Q: Which surface of the target does this binder cover?

A: The target is the bacterial co-chaperonin GroES. The binder, a 90-residue minibinder, lays one of its strands along an exposed GroES strand and covers the neighbouring loops and side chains with its sheet and helices. All structures and binding outcomes here are computed predictions, not laboratory measurements.

Q: The target sequence is: MNFKPLANRVLIEREEEVTTTASGIIIPDNAKEKPLQGKVLAVGPDAEEEGIKVGDTVVFGKYAGTEIVLDNNEYLILNSDEILGILG

The starting binder is: SNYSMREVRVNIAGVEVTFLFIFDKNGKAIGVGLKQQEPEPQLRLIEENRERFVRVIMKYGGMSRAEAEERLERLMRMVRKSVAAERAAR

Backbone model:
Amino acid sequence: MNFKPLANRVLIEREEEVTTTASGIIIPDNAKEKPLQGKVLAVGPDAEEEGIKVGDTVVFGKYAGTEIVLDNNEYLILNSDEILGILG
Amino acid sequence: SNYSMREVRVNIAGVEVTFLFIFDKNGKAIGVGLKQQEPEPQLRLIEENRERFVRVIMKYGGMSRAEAEERLERLMRMVRKSVAAERAAR
């Protein structure tokens, strides 16, 4: 990966929406606001200072960030303040 | 490591659209993005205003019409995936 985000930006590979619980029950989707998750591929220096690291899985709002085509691949760029939490 | 990024905000049909452009050291555009919105309205906006989207990408991305059209089609494909995911969820 040769791209390094600036400031508090984070490059994300988006994963599918989570539709099941740990018990295997499908959570009914009653709103368009269900959060998404994705794997951090690159971090800007300010995001790194905030504790976000390459390899983390982060949670964010369904319409957060910027969809981007970069080097013929599809990614999402978030600002660190759009990240709701880190799953590890 | 010396990429530059540029956000460009434009009004298209009464809607504020935010583009993100990424350039390499030589000033060549290597990335084009659109800030996410609700995917069905966003897809409709792009489809109904394709020429304006292409022209913004050409102007601020510094690329030919053919290149801009290719980048927009890739972005629309991403938006279509989001539309499909929402419809599958309800």
């Amino acid at each position: 990966m040769n791209f390094k985000p600036l400031a508090n930006r984070v490059l994300i590979e988006r994963e599918e929406e989570v539709t099941t619980t740990a018990s295997g029950i499908i959570i009914p989707d009653n709103a368009k606001e269900k959060p998404l998750q994705g794997k951090v591929l690159a971090v800007g220096p300010d995001a790194e200072e905030e504790g976000i690291k390459v390899g983390d899985t982060v949670v964010f709002g369904k319409y957060a960030g910027t969809e981007i085509v970069l080097d013929n691949n599809e990614y999402l760029i978030l600002n660190s303040d759009e990240i709701l939490g880190i799953l590890g | 490591s010396n990429y530059s990024m540029r956000e460009v905000r434009v009004n298209i049909a009464g809607v504020e659209v935010t583009f993100l452009f990424i350039f390499d050291k030589n000033g060549k555009a290597i990335g084009v993005g659109l800030k996410q919105q609700e995917p069905e309205p966003q897809l409709r906006l792009i489809e109904e205003n394709r020429e304006r989207f292409v022209r913004v990408i050409m102007k601020y991305g510094g690329m030919s019409r053919a290149e801009a059209e290719e980048r927009l089609e890739r972005l629309m494909r991403m938006v279509r995936k989001s539309v499909a995911a929402e419809r599958a969820a309800r």

The first trial is Ile30→Val in the binder. What does that position do?

A: Ile30, in the binder's third strand, rests against target Leu70 and shares a backbone hydrogen bond with target Asp71. By the model, the variant is about as likely to bind as the start. Valine keeps both contacts, so the extra carbon seems dispensable. The start remains the baseline, the best design so far, on which each edit is made.

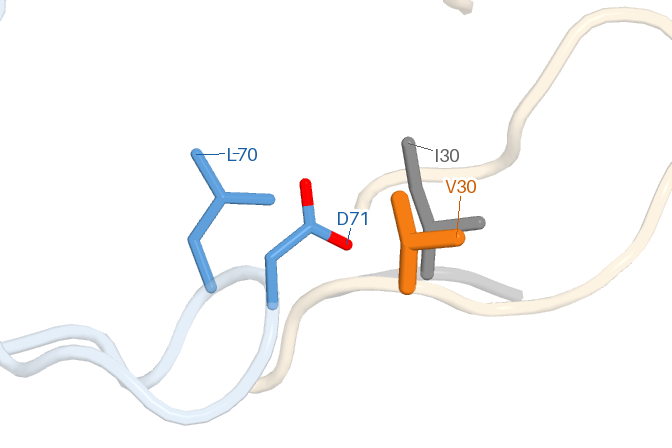
Ile30→Val beside target Leu70 and Asp71, with the old side chain gray, the new one orange and target residues blue. Throughout, dashed lines are the polar contacts of just the one model drawn; the description keeps to bonds found in a majority of the models.

Q: What about Ala89→Lys?

A: Ala89, at the end of the binder's second helix, has no steady contact with GroES. The predicted chance of binding hardly moves, and alanine stays. Lysine forms a salt bridge with target Glu17 but also comes near target Lys62, so attraction and repulsion may cancel.

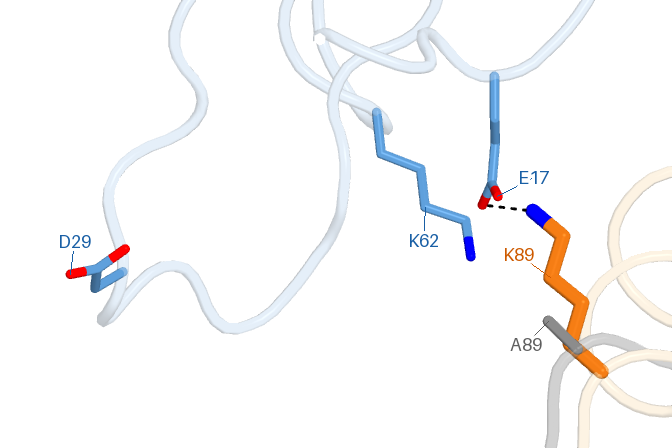
Ala89→Lys with target Glu17, Asp29 and Lys62.

Q: And Gly31→Met?

A: Gly31, in the third strand, only grazes target Ile68, Val69 and Leu70. The model rates this variant less likely to bind and cannot place it reliably. Glycine has no side chain, and methionine probably needs more room than the paired strands leave.

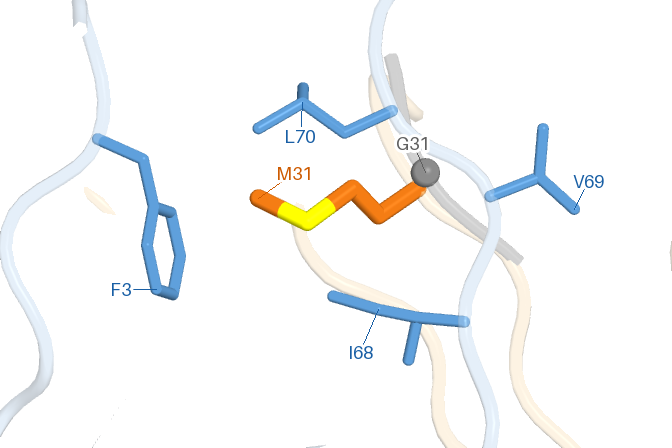
Gly31→Met among target Phe3, Ile68, Val69 and Leu70.

Q: What happens next door, with Val32→Ile?

A: Binder Val32 pairs with target Val69 through a backbone hydrogen bond. Binding is predicted to be about as likely as before, so the edit is not kept. Isoleucine preserves that bond, which needs no particular side chain. Elsewhere, binder Arg74 gains a hydrogen bond to target Asn72, while binder Arg74 and Arg77 lose their salt bridges to target Glu74, and binder Leu75 leaves target Val69. These shifts have no evident net effect.

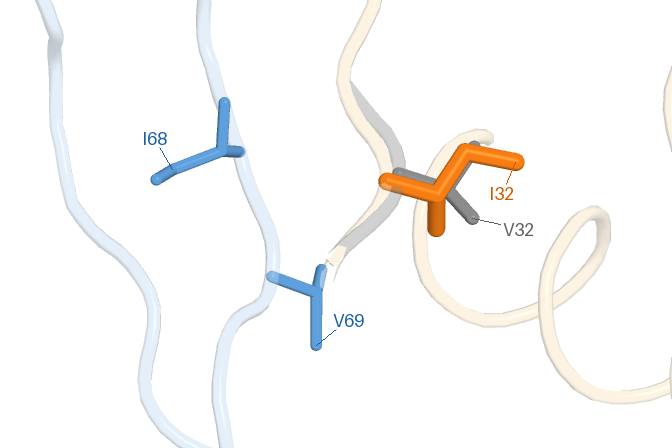
Val32→Ile next to target Ile68 and Val69.

Q: How does Leu75→Phe fare?

A: Leu75, on the second helix, leans on target Val69. With phenylalanine the design is less likely to bind, by the model. No dependable bound arrangement emerges, but a rigid ring may be too bulky for the space between the helix and the target strand.

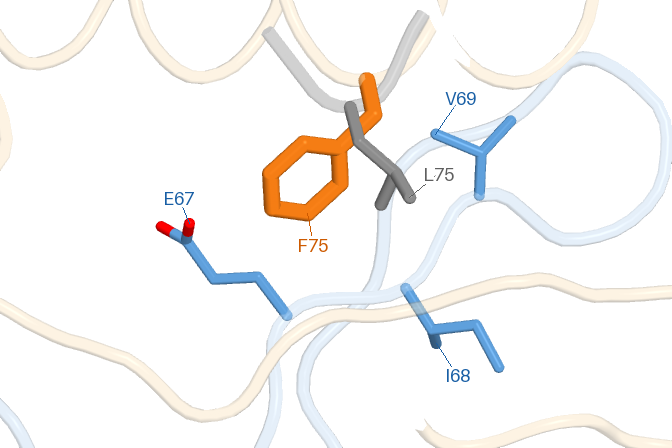
Leu75→Phe facing target Glu67, Ile68 and Val69.

Q: What does Gly33→Phe do?

A: Gly33, in the third strand, lightly brushes target Thr66, Glu67 and Ile68. Binding becomes less likely in the prediction, and the binder's position is uncertain. As at binder position 31, a large side chain plausibly holds apart backbones that must approach closely to pair.

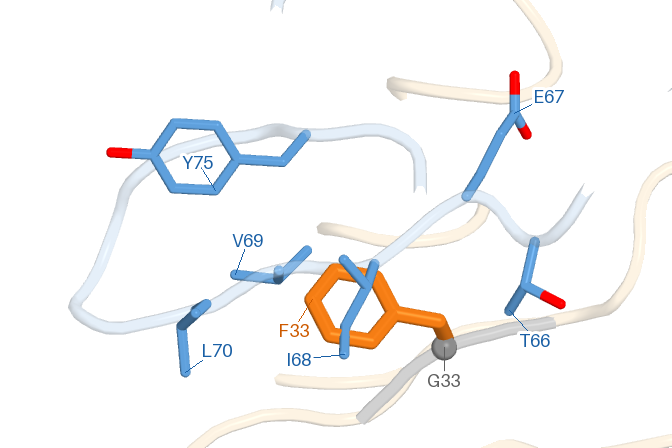
Gly33→Phe laid onto the earlier design's pose, with target Thr66 through Leu70 and Tyr75.

Q: What about Glu38→Gln?

A: Glu38, in a binder loop, lies against target Tyr63. The model finds the variant neither more nor less likely to bind, so the baseline is still the start. Glutamine has a similar shape and makes the same contact, suggesting that the charge matters little here.

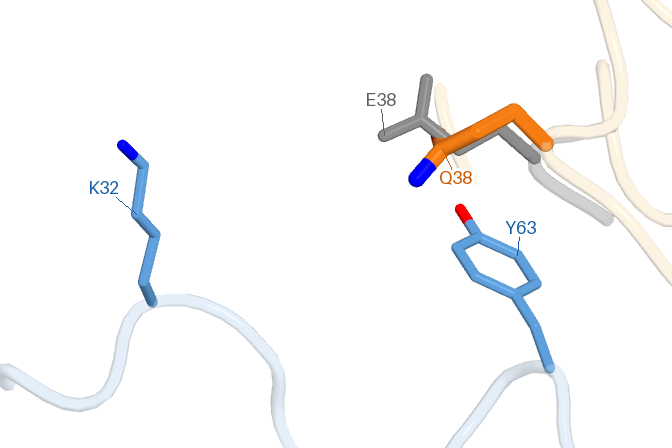
Glu38→Gln with target Lys32 and Tyr63.

Q: And Arg74→Met in the binder?

A: From the second helix, Arg74 touches target Val69, hydrogen-bonds to the backbone of target Asn72 and forms a salt bridge with target Glu74. The edited design is more likely to bind, by the model, and becomes the baseline. Methionine gives up both polar bonds and settles against Val69 and Asn72. A flexible nonpolar chain may suit the valine better, and exposed polar bonds often add little because water competes for them.

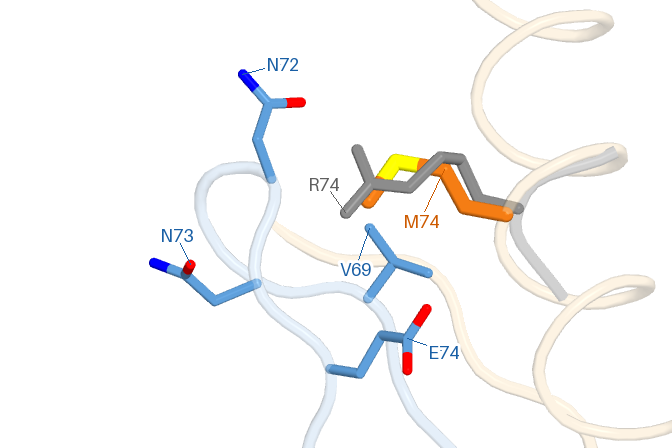
Arg74→Met near target Val69, Asn72, Asn73 and Glu74.

Q: With Met74 in place, what comes of Lys81→Arg?

A: Lys81, further along that helix, has a salt bridge to target Glu74. The computed likelihood of binding is essentially unchanged, and lysine is retained. Arginine makes only glancing contact with Glu74, which hints that this bridge contributes little.

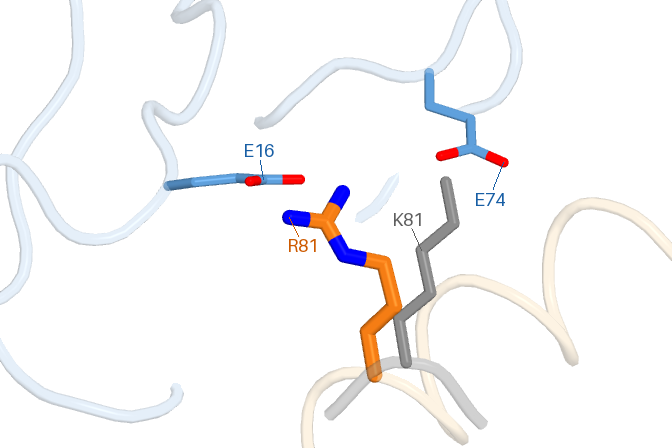
Lys81→Arg with target Glu16 and Glu74.

Q: What about Gln36→Phe?

A: Gln36 sits in the loop after the third strand. In the baseline it touches target Tyr63 and Glu67, hydrogen-bonds to target Arg14 and the backbone of Ala64, and pairs its own backbone with target Gly65. The model makes this variant far less likely to bind and gives it no trustworthy placement. Phenylalanine cannot make the amide's hydrogen bonds, and its ring may also crowd the site.

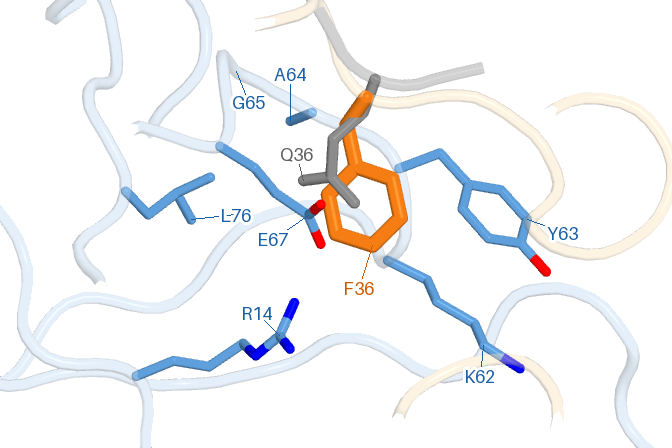
Gln36→Phe amid target Arg14, Tyr63, Ala64, Gly65 and Glu67.

Q: And Gln36→Asn?

A: This replaces the same glutamine, with its bonds to target Arg14, Ala64 and Gly65. The design is predicted to be less likely to bind, though the drop is smaller than with phenylalanine. Asparagine keeps contact with target Tyr63, Ala64 and Glu67 and adds a bond to the Gly65 backbone, but loses the one to Arg14. The site appears to want both the amide and glutamine's reach, and Gln36 stays.

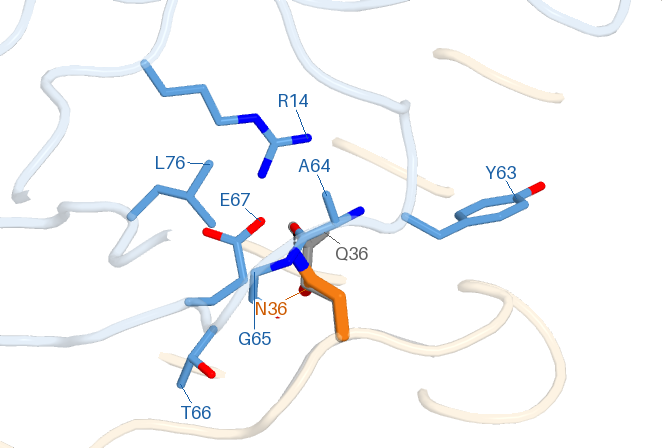
Gln36→Asn with target Arg14, Tyr63, Ala64, Gly65 and Glu67.

Q: What happens with Ser82→Arg?

A: Ser82, on the second helix, scarcely reaches target Arg14 and Glu67. By the model, binding becomes far more likely, and the edit joins Met74 in the baseline. Arginine lies against Glu67 and forms a salt bridge with it. That pairing apparently outweighs the cost of bringing a positive charge near Arg14.

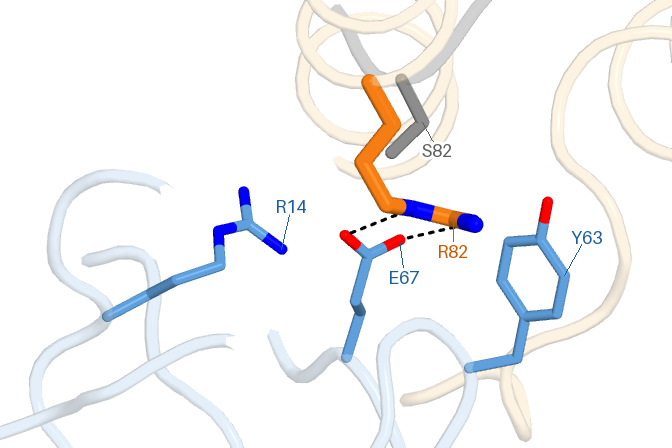
Ser82→Arg beside target Arg14, Tyr63 and Glu67.

Q: How about Met5→Glu?

A: Met5, in the binder's first strand, contacts target Phe3, Leu6 and Arg9. This variant is more likely to bind in the prediction, so Glu5 is carried forward too. Glutamate lets go of Phe3 but still touches Leu6 and Arg9, adding a salt bridge to the arginine. Binder Leu20 now meets Arg9 as well. Matching that positive charge probably repays the lost nonpolar contact.

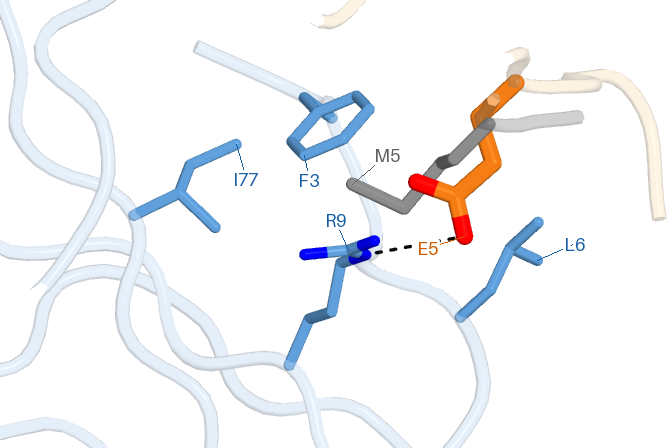
Met5→Glu with target Phe3, Leu6, Arg9 and Ile77.

Q: What does Met78→Val do?

A: Met78 extends from the second helix across target Glu67, Ile68 and Glu74. The model judges the variant far less likely to bind. Valine still touches both glutamates but misses Ile68, and binder Leu20 loses its contact with target Arg9. The shorter chain likely leaves a gap, and valine's branching near the backbone also suits helices poorly.

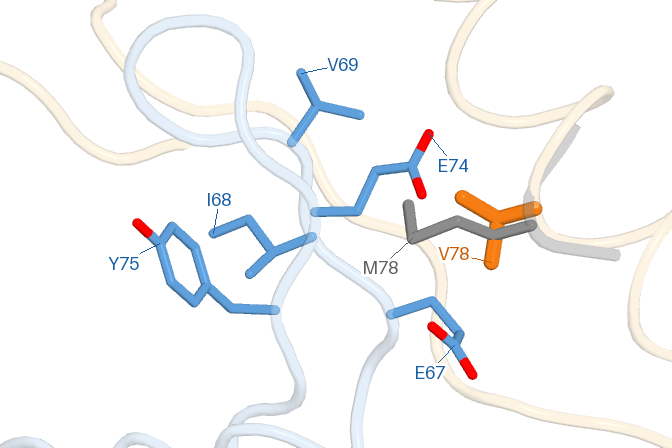
Met78→Val facing target Glu67, Ile68, Val69, Glu74 and Tyr75.

Q: And Leu20→Val?

A: Leu20, in the second strand, sits against target Arg9 and Thr66. Binding is less likely with valine, by the model. It keeps only the Thr66 contact, while binder Glu5 comes off target Leu6 and binder Glu7 loses its salt bridge to Arg9. Leucine's length may help hold that arginine where both glutamates can reach it.

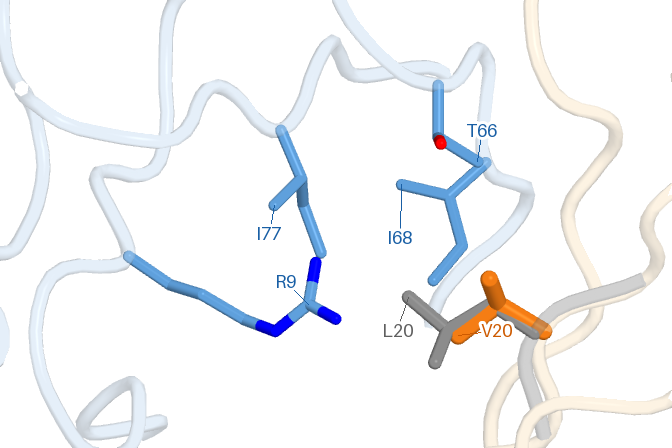
Leu20→Val near target Arg9, Thr66, Ile68 and Ile77.

Q: What about Lys81→Glu?

A: This reverses the charge of the binder lysine that pairs with target Glu74. The design comes out about as likely to bind in the model, and the baseline stands. Glutamate now sits near a like charge, while binder Arg71 gains a contact with target Val69. That gain could compensate, but since lysine, arginine and glutamate all fare alike, charge at position 81 seems unimportant.

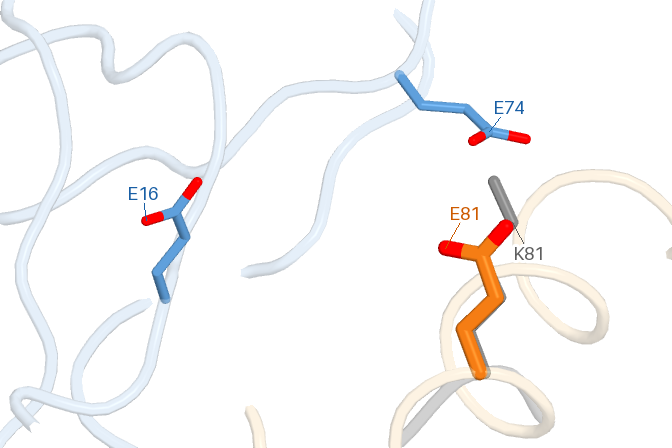
Lys81→Glu with target Glu16 and Glu74.

Q: And Arg82→Met?

A: Binder Arg82 rests on target Glu67 and forms a salt bridge with it, close to target Arg14. The edit leaves the design less likely to bind, by the model, so arginine stays. Methionine only skims target Arg14, Lys62 and Glu67, and binder Met78 loses touch with target Ile68. Together with the serine comparison, this suggests that length alone is not enough and the positive tip matters.

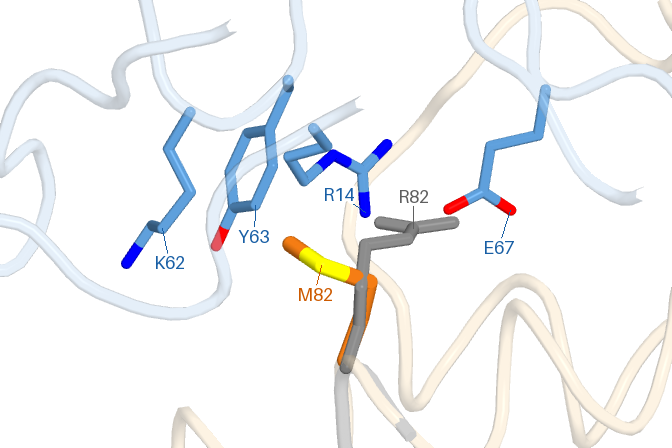
Arg82→Met beside target Arg14, Lys62, Tyr63 and Glu67.

Q: Which design ranks best overall?

A: The one carrying Met5→Glu, Arg74→Met and Ser82→Arg. By the model it is far more likely to bind than the start, and its interface is predicted with confidence. Its sequence is: SNYSEREVRVNIAGVEVTFLFIFDKNGKAIGVGLKQQEPEPQLRLIEENRERFVRVIMKYGGMSRAEAEERLEMLMRMVRKRVAAERAAR

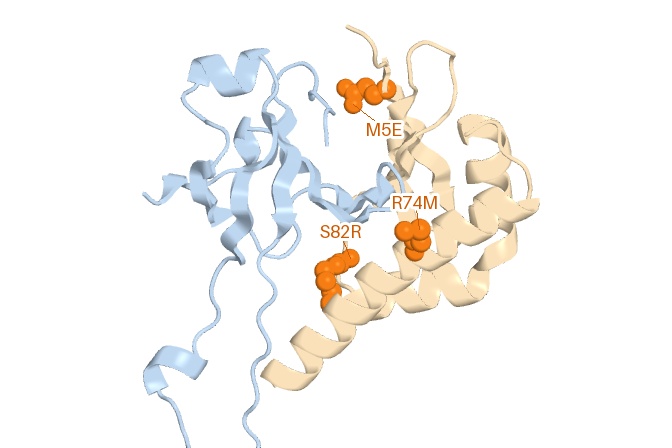
The whole final complex, with the target pale blue, the binder pale orange and the side chains that differ from the start as orange spheres.

Q: So what does this target want from a binder?

A: The predictions favor a strand whose backbone, at binder positions 30, 32 and 34, pairs with target Asp71, Val69 and Glu67, with glycines between at 31 and 33. Just beyond it, they favor Gln36, whose amide reaches both target Arg14 and the backbone of Ala64.

On the binder's sheet, they favor Glu5 and Glu7 around target Arg9, with Leu20 alongside. On its second helix, they favor nonpolar Met74 and Leu75 over target Val69, a long Met78 reaching target Ile68, and a positive Arg82 against target Glu67.

They argue against bulky side chains at binder positions 31 and 33, phenylalanine at 36 or 75, shorter chains at 20, 36 and 78, and removing the charge at 82. The conservative edits at 30, 32 and 38 and the charge changes at 81 and 89 make little predicted difference. A salt bridge's modelled value thus depends on where it sits: those to target Arg9 and Glu67 accompany gains, while those to target Glu17 and Glu74 appear dispensable.